# Shaping a nanobody against a STAS domain protein

The starting design is a nanobody with no reliably modelled position on its target, a STAS domain-containing protein from the FCB group of bacteria. All structures and binding changes here are computed rather than measured, and reflect how a structure prediction model rates each variant's interface.

Target sequence: MYMAMNERMVNGVMVIELSGKFLNDPQVSDFVDRFSDLKESGAYKVVTDLGGVNYISSAGVGALVGGAKSLREDSGDLKLANLSERTENVLISRLGSVFNIFHTVDEAVNSF

Starting nanobody: EVQLVESGGGLVQAGGSLRLSCVASGITISKRVMAWYRQPPGNERDWVATIADDILIYADSVKGRFTVSRDNAKNTLYLQMNSLEPEDTATYYCWDWGDPIWGQGTLVTVSS

Structure prediction before any mutation:
Amino acid sequence: MYMAMNERMVNGVMVIELSGKFLNDPQVSDFVDRFSDLKESGAYKVVTDLGGVNYISSAGVGALVGGAKSLREDSGDLKLANLSERTENVLISRLGSVFNIFHTVDEAVNSF
Amino acid sequence: EVQLVESGGGLVQAGGSLRLSCVASGITISKRVMAWYRQPPGNERDWVATIADDILIYADSVKGRFTVSRDNAKNTLYLQMNSLEPEDTATYYCWDWGDPIWGQGTLVTVSS
Repeated sequence: MYMAMNERMVNGVMVIELSGKFLNDPQVSDFVDRFSDLKESGAYKVVTDLGGVNYISSAGVGALVGGAKSLREDSGDLKLANLSERTENVLISRLGSVFNIFHTVDEAVNSF
Repeated sequence: EVQLVESGGGLVQAGGSLRLSCVASGITISKRVMAWYRQPPGNERDWVATIADDILIYADSVKGRFTVSRDNAKNTLYLQMNSLEPEDTATYYCWDWGDPIWGQGTLVTVSS
């Protein structure tokens, strides 16, 4: 039950690389706490790279929804990139209109 | 200044019910993505539920037993907890994704 998070700034956009399983606690709690830090520091343009994520839980979906809608309130966004076909099918089939989804991280970054 | 004040916790026997309240100030709760989290004694914070507009998402462990609602006139978020179990024992927190700062929470203790 783990998720690794790596972060880098690309042209003013925070790219968060997620890997493993984006499951319920503690991995979703770590994302939520990090999101709090990002908002506090003024990082409102975020891309999550889901290329290493092989499973996403309801808690993970909830965190992504929360992050996206919250950042949009500050003229930003939390965009999703590099999804596996399985993860994309899960998100699009139920929440496709909620997220801005891109094939590559570069496409997502450049969309800002 | 955003403040979220949780209340309504207490001691309840297994099978019982409680309603938690989260009174918000500094935000309009109906325009935010809100969530409930809980922290069992000695454990990490667990996600319980998220409400975003008309989207309601619940943790599998509470589905069918817990219901999130809002009273916009009172700027208050509720968590109705039915069929409580000892594993529901935790400090419960409401969470505003727009201004993600943790409050004091309200303790719920479920005895067998």

Residues are numbered sequentially along each chain, not by an antibody scheme. Mutations are always in the binder, and each variant is compared with the reference, the best design so far.

## CDR1 and CDR2

What does T50G/I57V do? It shortens two CDR2 side chains, neither of which has an identifiable partner in the starting design.

Prediction: The pair is predicted to be harmful, and the nanobody's position stays uncertain. Smaller side chains offer less surface to bury, but there are no contacts to confirm that explanation.

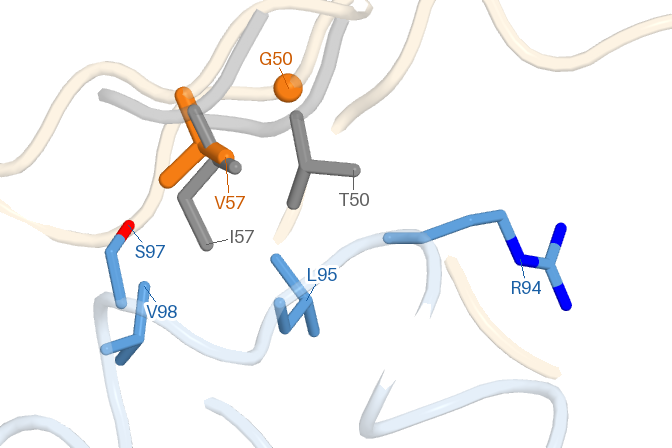
T50G/I57V, with the old binder overlaid on the new pose, shows old side chains in gray, new ones in orange and target Arg94, Leu95, Ser97 and Val98 in blue. Dashes in these pictures mark polar contacts in a single prediction; the text follows the consensus of the predictions, so the two can differ.

How does V33F/Y58F fare? Val33 in CDR1 becomes aromatic, while Tyr58 in CDR2 loses its hydroxyl.

Prediction: This variant is expected to be harmful. No dependable binding geometry emerges, and the two effects cannot be separated.

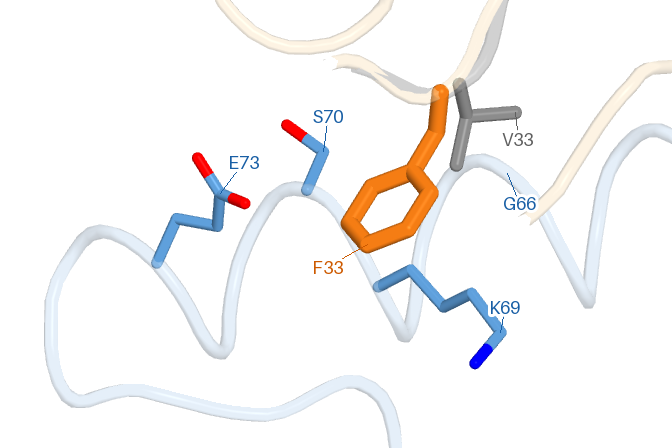
V33F is shown with target Gly66, Lys69, Ser70 and Glu73.

What about I57K, which replaces hydrophobic Ile57 in CDR2 with a flexible, positively charged side chain?

Prediction: Lysine is predicted to be harmful. With the binder still unplaced, no particular interaction explains why.

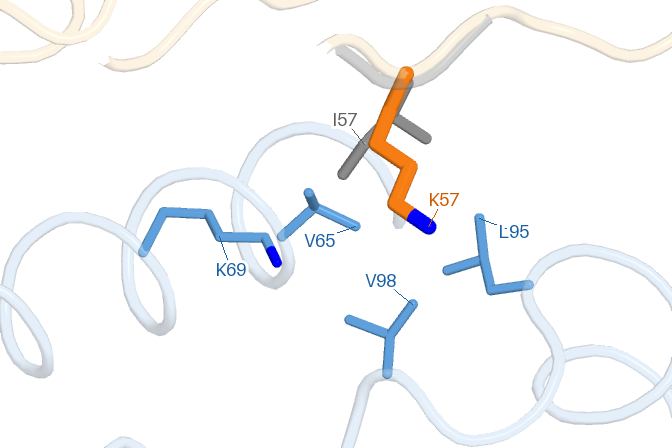
I57K appears with target Val65, Lys69, Leu95 and Val98, the old binder overlaid on the new pose.

What follows from R32Y/Y58Q? CDR1 trades charged Arg32 for an aromatic ring, and CDR2 trades the ring of Tyr58 for an amide.

Prediction: The exchange is computed to be harmful and leaves the docking unresolved.

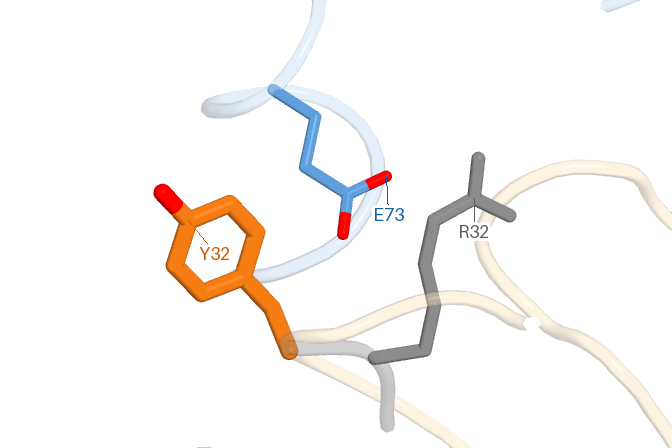
R32Y is shown with target Glu73.

## CDR3 and the other loops

How does CDR3 respond to W97Q/P100Q, which puts polar glutamines in place of bulky Trp97 and rigid Pro100?

Prediction: Together they are predicted to be harmful. Lost hydrophobic surface could matter, though the modelled complex is too uncertain to tell.

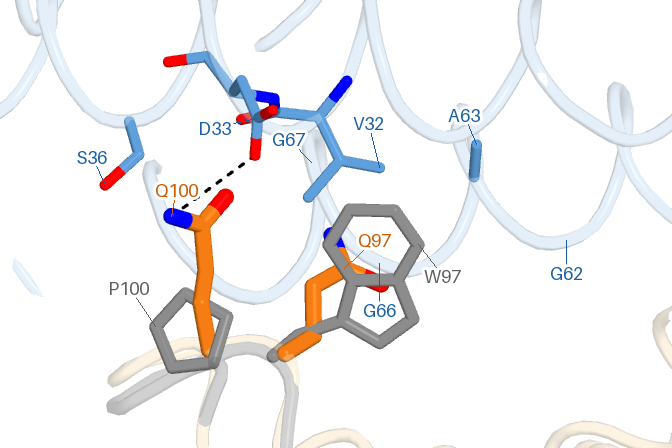
W97Q/P100Q appears with target Val32, Asp33, Ser36, Gly62, Ala63, Gly66 and Gly67, the old binder overlaid on the new pose.

What does D53R/G98H bring? It reverses the charge of Asp53 in CDR2 and gives Gly98 in CDR3 an imidazole side chain.

Prediction: The expected effect is harmful, again with no trustworthy contacts to interpret.

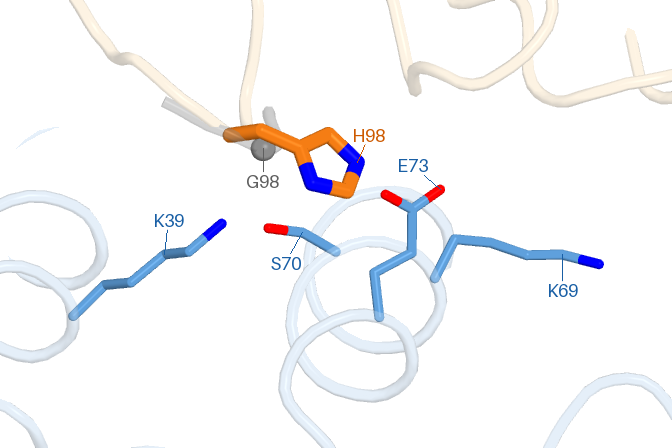
G98H is shown with target Lys39, Lys69, Ser70 and Glu73.

What happens when W97T/G98Q redistributes bulk within CDR3, shrinking Trp97 and enlarging Gly98?

Prediction: This is predicted to be harmful, and the binder finds no settled orientation. The starting design remains the reference.

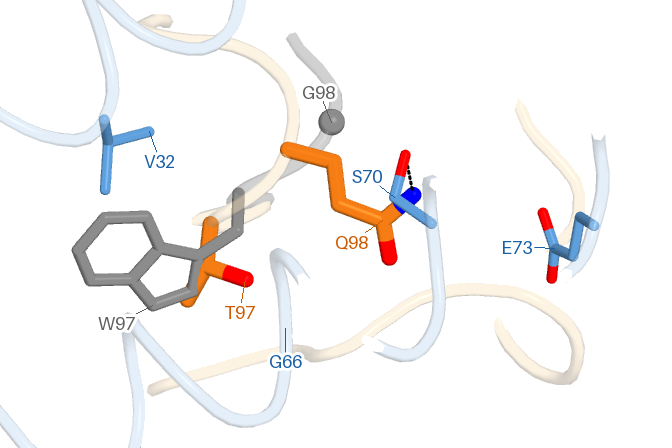
W97T/G98Q appears with target Val32, Gly66, Ser70 and Glu73, the old binder overlaid on the new pose.

How does G98S/P100V fare? In CDR3, flexible Gly98 becomes a small polar residue, and Pro100 becomes a branched hydrophobic one.

Prediction: The pair is predicted to be helpful and becomes the reference, now with a well-defined position on the target. Binder Ser98 makes a backbone hydrogen bond with target Lys39 and a hydrogen bond with Glu73. Binder Val100 rests against target Phe35, Ser36 and Lys39. Replacing glycine and proline may reshape the loop to fit, but neither mutation can be credited alone.

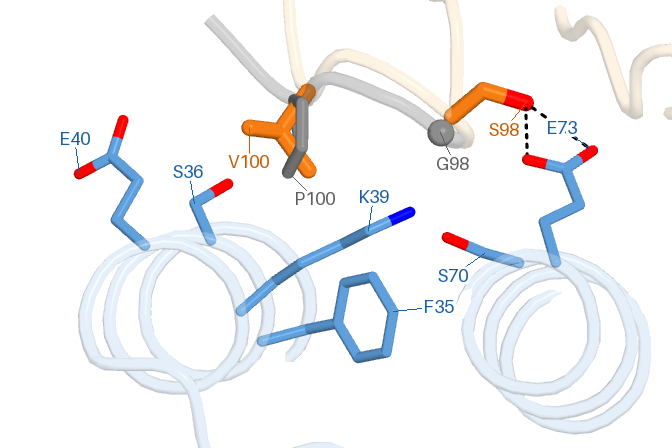
G98S/P100V is shown with target Phe35, Ser36, Lys39, Glu40, Ser70 and Glu73.

What does V33L do? It lengthens Val33 in CDR1, which lies against target Gly66 and Lys69.

Prediction: Leucine is predicted to be very harmful, and the binder loses its defined placement. A glycine leaves the target's helix backbone exposed for close approach, so there may be room only for a compact side chain.

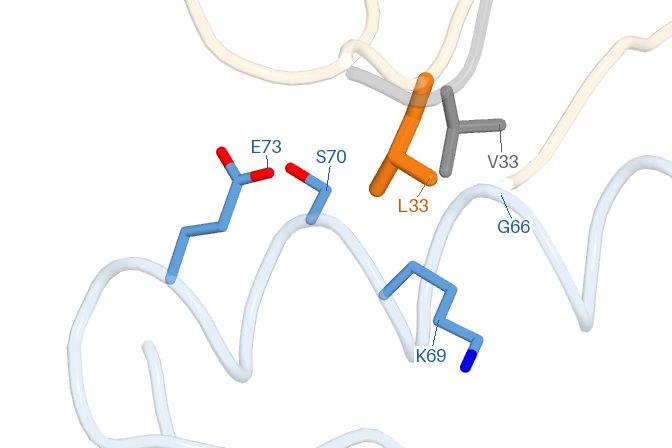
V33L is shown with target Gly66, Lys69, Ser70 and Glu73.

## The target's helical face

What comes of I57L? Ile57 in CDR2 touches target Ser58, and leucine is the same size but branches farther from the backbone.

Prediction: The swap is computed to be helpful and is carried forward. Binder Leu57 meets target Val61 instead, plausibly a better partner for a hydrocarbon side chain than polar serine.

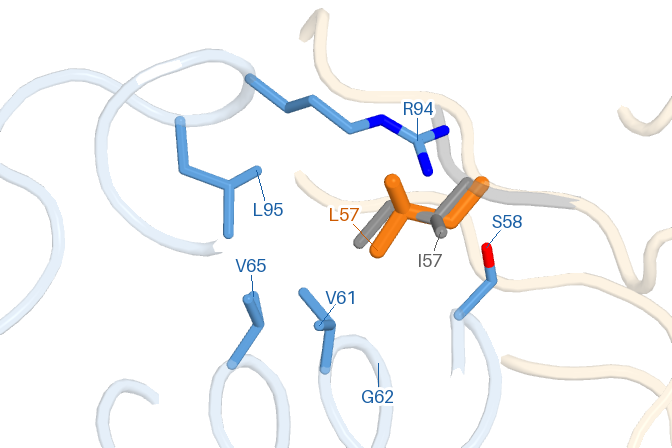
I57L is shown with target Ser58, Val61, Gly62, Val65, Arg94 and Leu95.

How about V100Y? It puts a hydroxyl-bearing ring where Val100 in CDR3 contacts target Phe35, Ser36, Lys39 and Glu40.

Prediction: Tyrosine is expected to be strongly harmful. It reaches target Ser70 and hydrogen-bonds to it, gives up Glu40 and keeps the other contacts. These changes do not readily explain so large a loss, though the ring may crowd the loop.

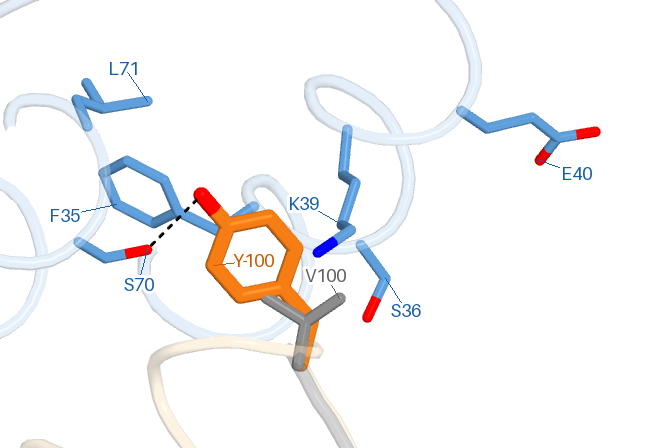
V100Y is shown with target Phe35, Ser36, Lys39, Glu40, Ser70 and Leu71.

What does the smaller aromatic ring of W97F do? Trp97 in CDR3 covers target Val32, Phe35, Ala63, Gly66 and Gly67 and makes a backbone hydrogen bond with Ser70.

Prediction: The mutation is predicted to be harmful. Phenylalanine keeps the hydrogen bond and most of the packing but loses target Gly67. A new salt bridge from binder Arg45 to target Asp33 does not compensate. The broader indole probably fills the space between the helices better.

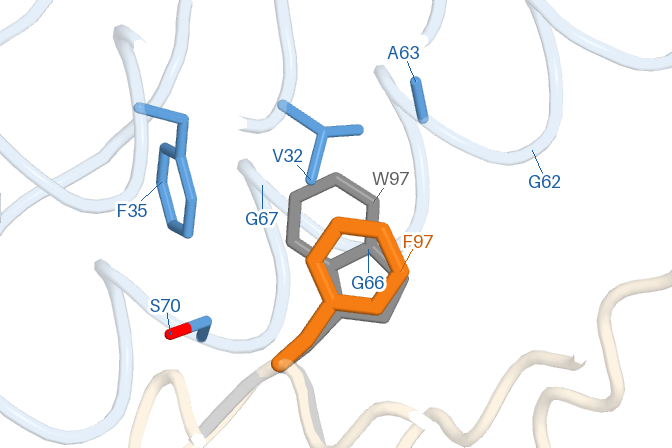
W97F is shown with target Val32, Phe35, Gly62, Ala63, Gly66, Gly67 and Ser70.

What happens with A52W? Ala52 in CDR2 touches target Lys69, and tryptophan offers much more surface.

Prediction: The computed effect is very harmful. Binder Trp52 spreads over target Val65, Lys69, Leu95 and Val98, but the salt bridge between binder Asp53 and target Lys69 disappears. The ring may disturb that pairing at a cost greater than the added packing repays.

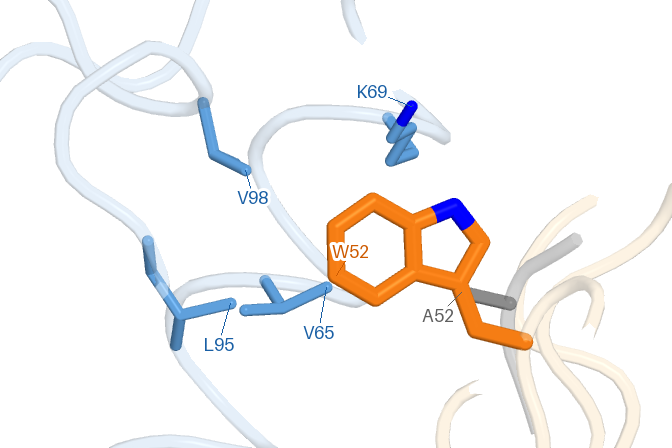
A52W is shown with target Val65, Lys69, Leu95 and Val98.

How does W97K/S98R fare? It places positive charges where binder Trp97 lies between the helices and binder Ser98 bonds with target Lys39 and Glu73.

Prediction: This pair is predicted to be severely harmful, and the complex is no longer reliably placed. Burying lysine in a nonpolar site is probably costly, and arginine might be repelled by target Lys39, but the variant does not distinguish these effects.

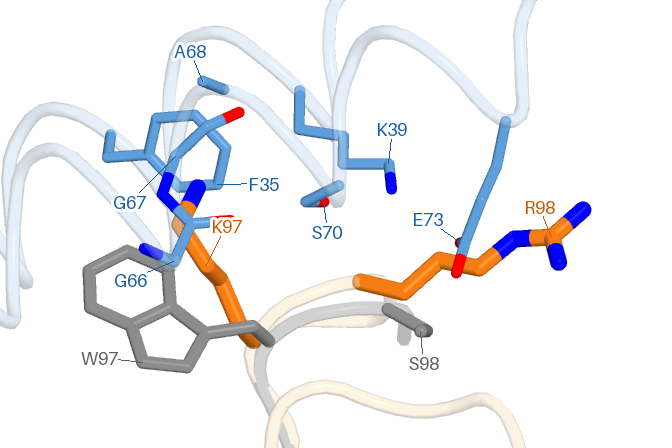
W97K/S98R is overlaid on the earlier design's pose, with target Phe35, Lys39, Gly66, Gly67, Ala68, Ser70 and Glu73.

## The rim and center of the interface

What does K31D/A52V do? It reverses the charge of Lys31 in CDR1, which has no consistent target partner, and enlarges binder Ala52 beside target Lys69.

Prediction: The combination is predicted to be helpful and becomes the reference. Binder Val52 touches target Val65 as well as Lys69, and binder Trp97 picks up target Phe31. Valine may add packing without the crowding of tryptophan, although the charge reversal could also contribute.

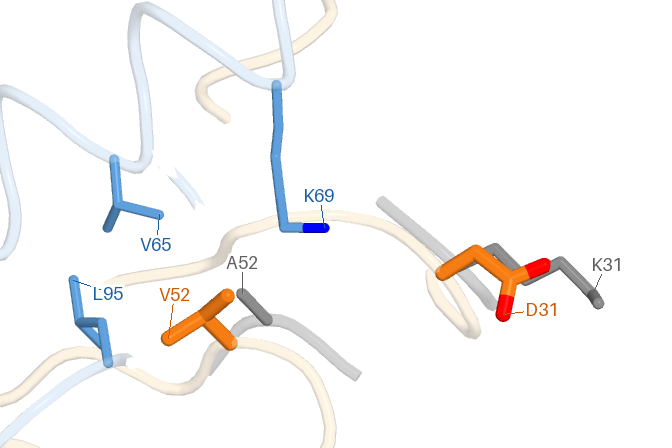
K31D/A52V is shown with target Val65, Lys69 and Leu95.

What about S98N? A longer amide replaces Ser98 in CDR3, which has a backbone hydrogen bond with target Lys39 and a hydrogen bond with Glu73.

Prediction: Asparagine is expected to be very harmful. It keeps those bonds, adds a backbone hydrogen bond with target Ser70 and presses against Glu73. Elsewhere, binder Asp46 meets target Asp25, and binder Trp47 gains a backbone hydrogen bond with target Asn24. The neighboring aspartates may repel, but the contacts give no clear explanation.

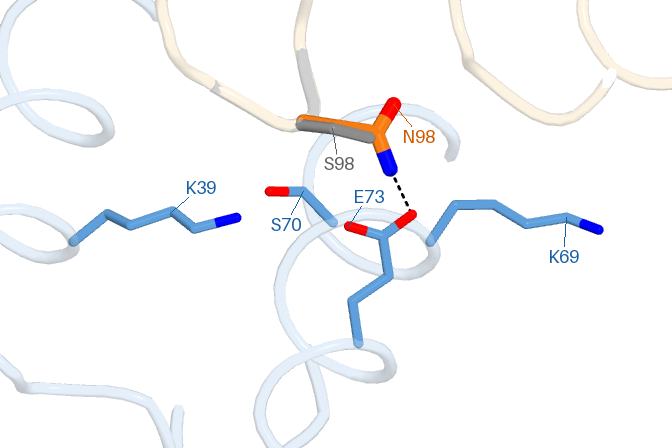
S98N is shown with target Lys39, Lys69, Ser70 and Glu73.

What follows from R32K/Y58L? Arg32 in CDR1 makes no lasting contact, and Tyr58 in CDR2 only grazes target Ser58.

Prediction: Together the mutations are predicted to be helpful, and both are kept. Binder Lys32 brushes target Glu73, while binder Leu58 remains at the fringe of target Ser58. Binder Glu44 now meets target Pro26, and binder Thr50 meets target Gly62. This suggests a subtle reseating, which either mutation could cause.

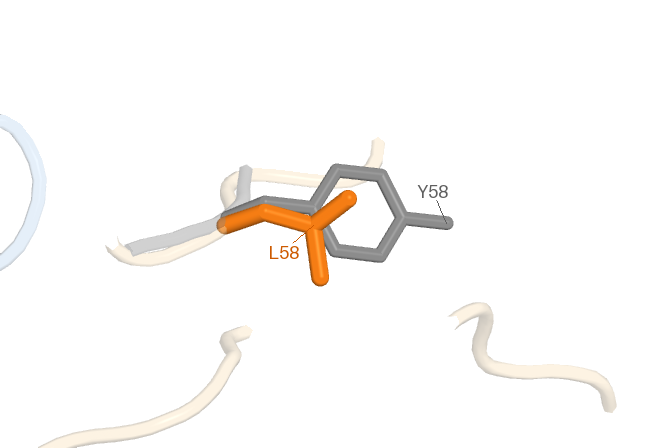
Y58L is shown with no target residue near enough to draw.

How does CDR3 take W95S/V100Y, which removes one aromatic side chain and adds another? Binder Trp95 leans on target Val32, and binder Val100 on target Phe35, Ser36 and Lys39.

Prediction: The variant is computed to be strongly harmful, and its binding geometry becomes uncertain. V100Y is already predicted to be very harmful alone, so the cost of losing Trp95 is unclear.

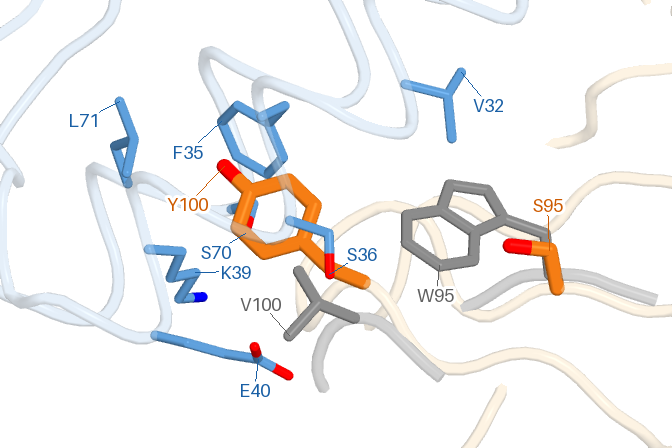
W95S/V100Y is overlaid on the earlier design's pose, with target Val32, Phe35, Ser36, Lys39, Glu40, Ser70 and Leu71.

## The whole interface

The best design carries K31D/R32K/A52V/I57L/Y58L/G98S/P100V. Its interface is confidently modelled and predicted to be far better than that of the start.

Best design: EVQLVESGGGLVQAGGSLRLSCVASGITISDKVMAWYRQPPGNERDWVATIVDDILLLADSVKGRFTVSRDNAKNTLYLQMNSLEPEDTATYYCWDWSDVIWGQGTLVTVSS

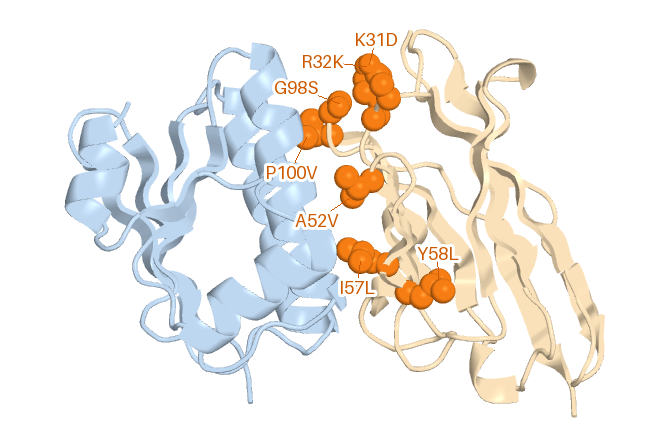
The final complex shows the target in pale blue, the binder in pale orange and the side chains that differ from the start as orange spheres.

The predictions favor a broad aromatic side chain surrounded by modest hydrophobic ones. Binder Trp97 spans target Phe31, Val32 and Phe35 on one helix and the small Ala63, Gly66 and Gly67 on another, while binder Trp95 and Trp102 also cover target Val32. Around this core, the favored binder residues are valine at 33, 52 and 100 and leucine at 57, with Ile55 resting on target Leu95.

Polar partners complete the modelled interface. Binder Ser98 bonds with target Lys39 and Glu73, and binder Asp53 pairs with target Lys69. In the unmutated framework, Arg45 engages target Ser29 and Asp33, and Trp47 lies on target Ser58 and Ala59 while making a backbone hydrogen bond with Asp25.

The predictions argue against shrinking binder Trp97, lengthening Ser98, or placing leucine at 33, tryptophan at 52 or tyrosine at 100. Larger side chains can gain contacts here and still weaken predicted binding, so the favored design fits the helices closely and preserves the polar pairs around them.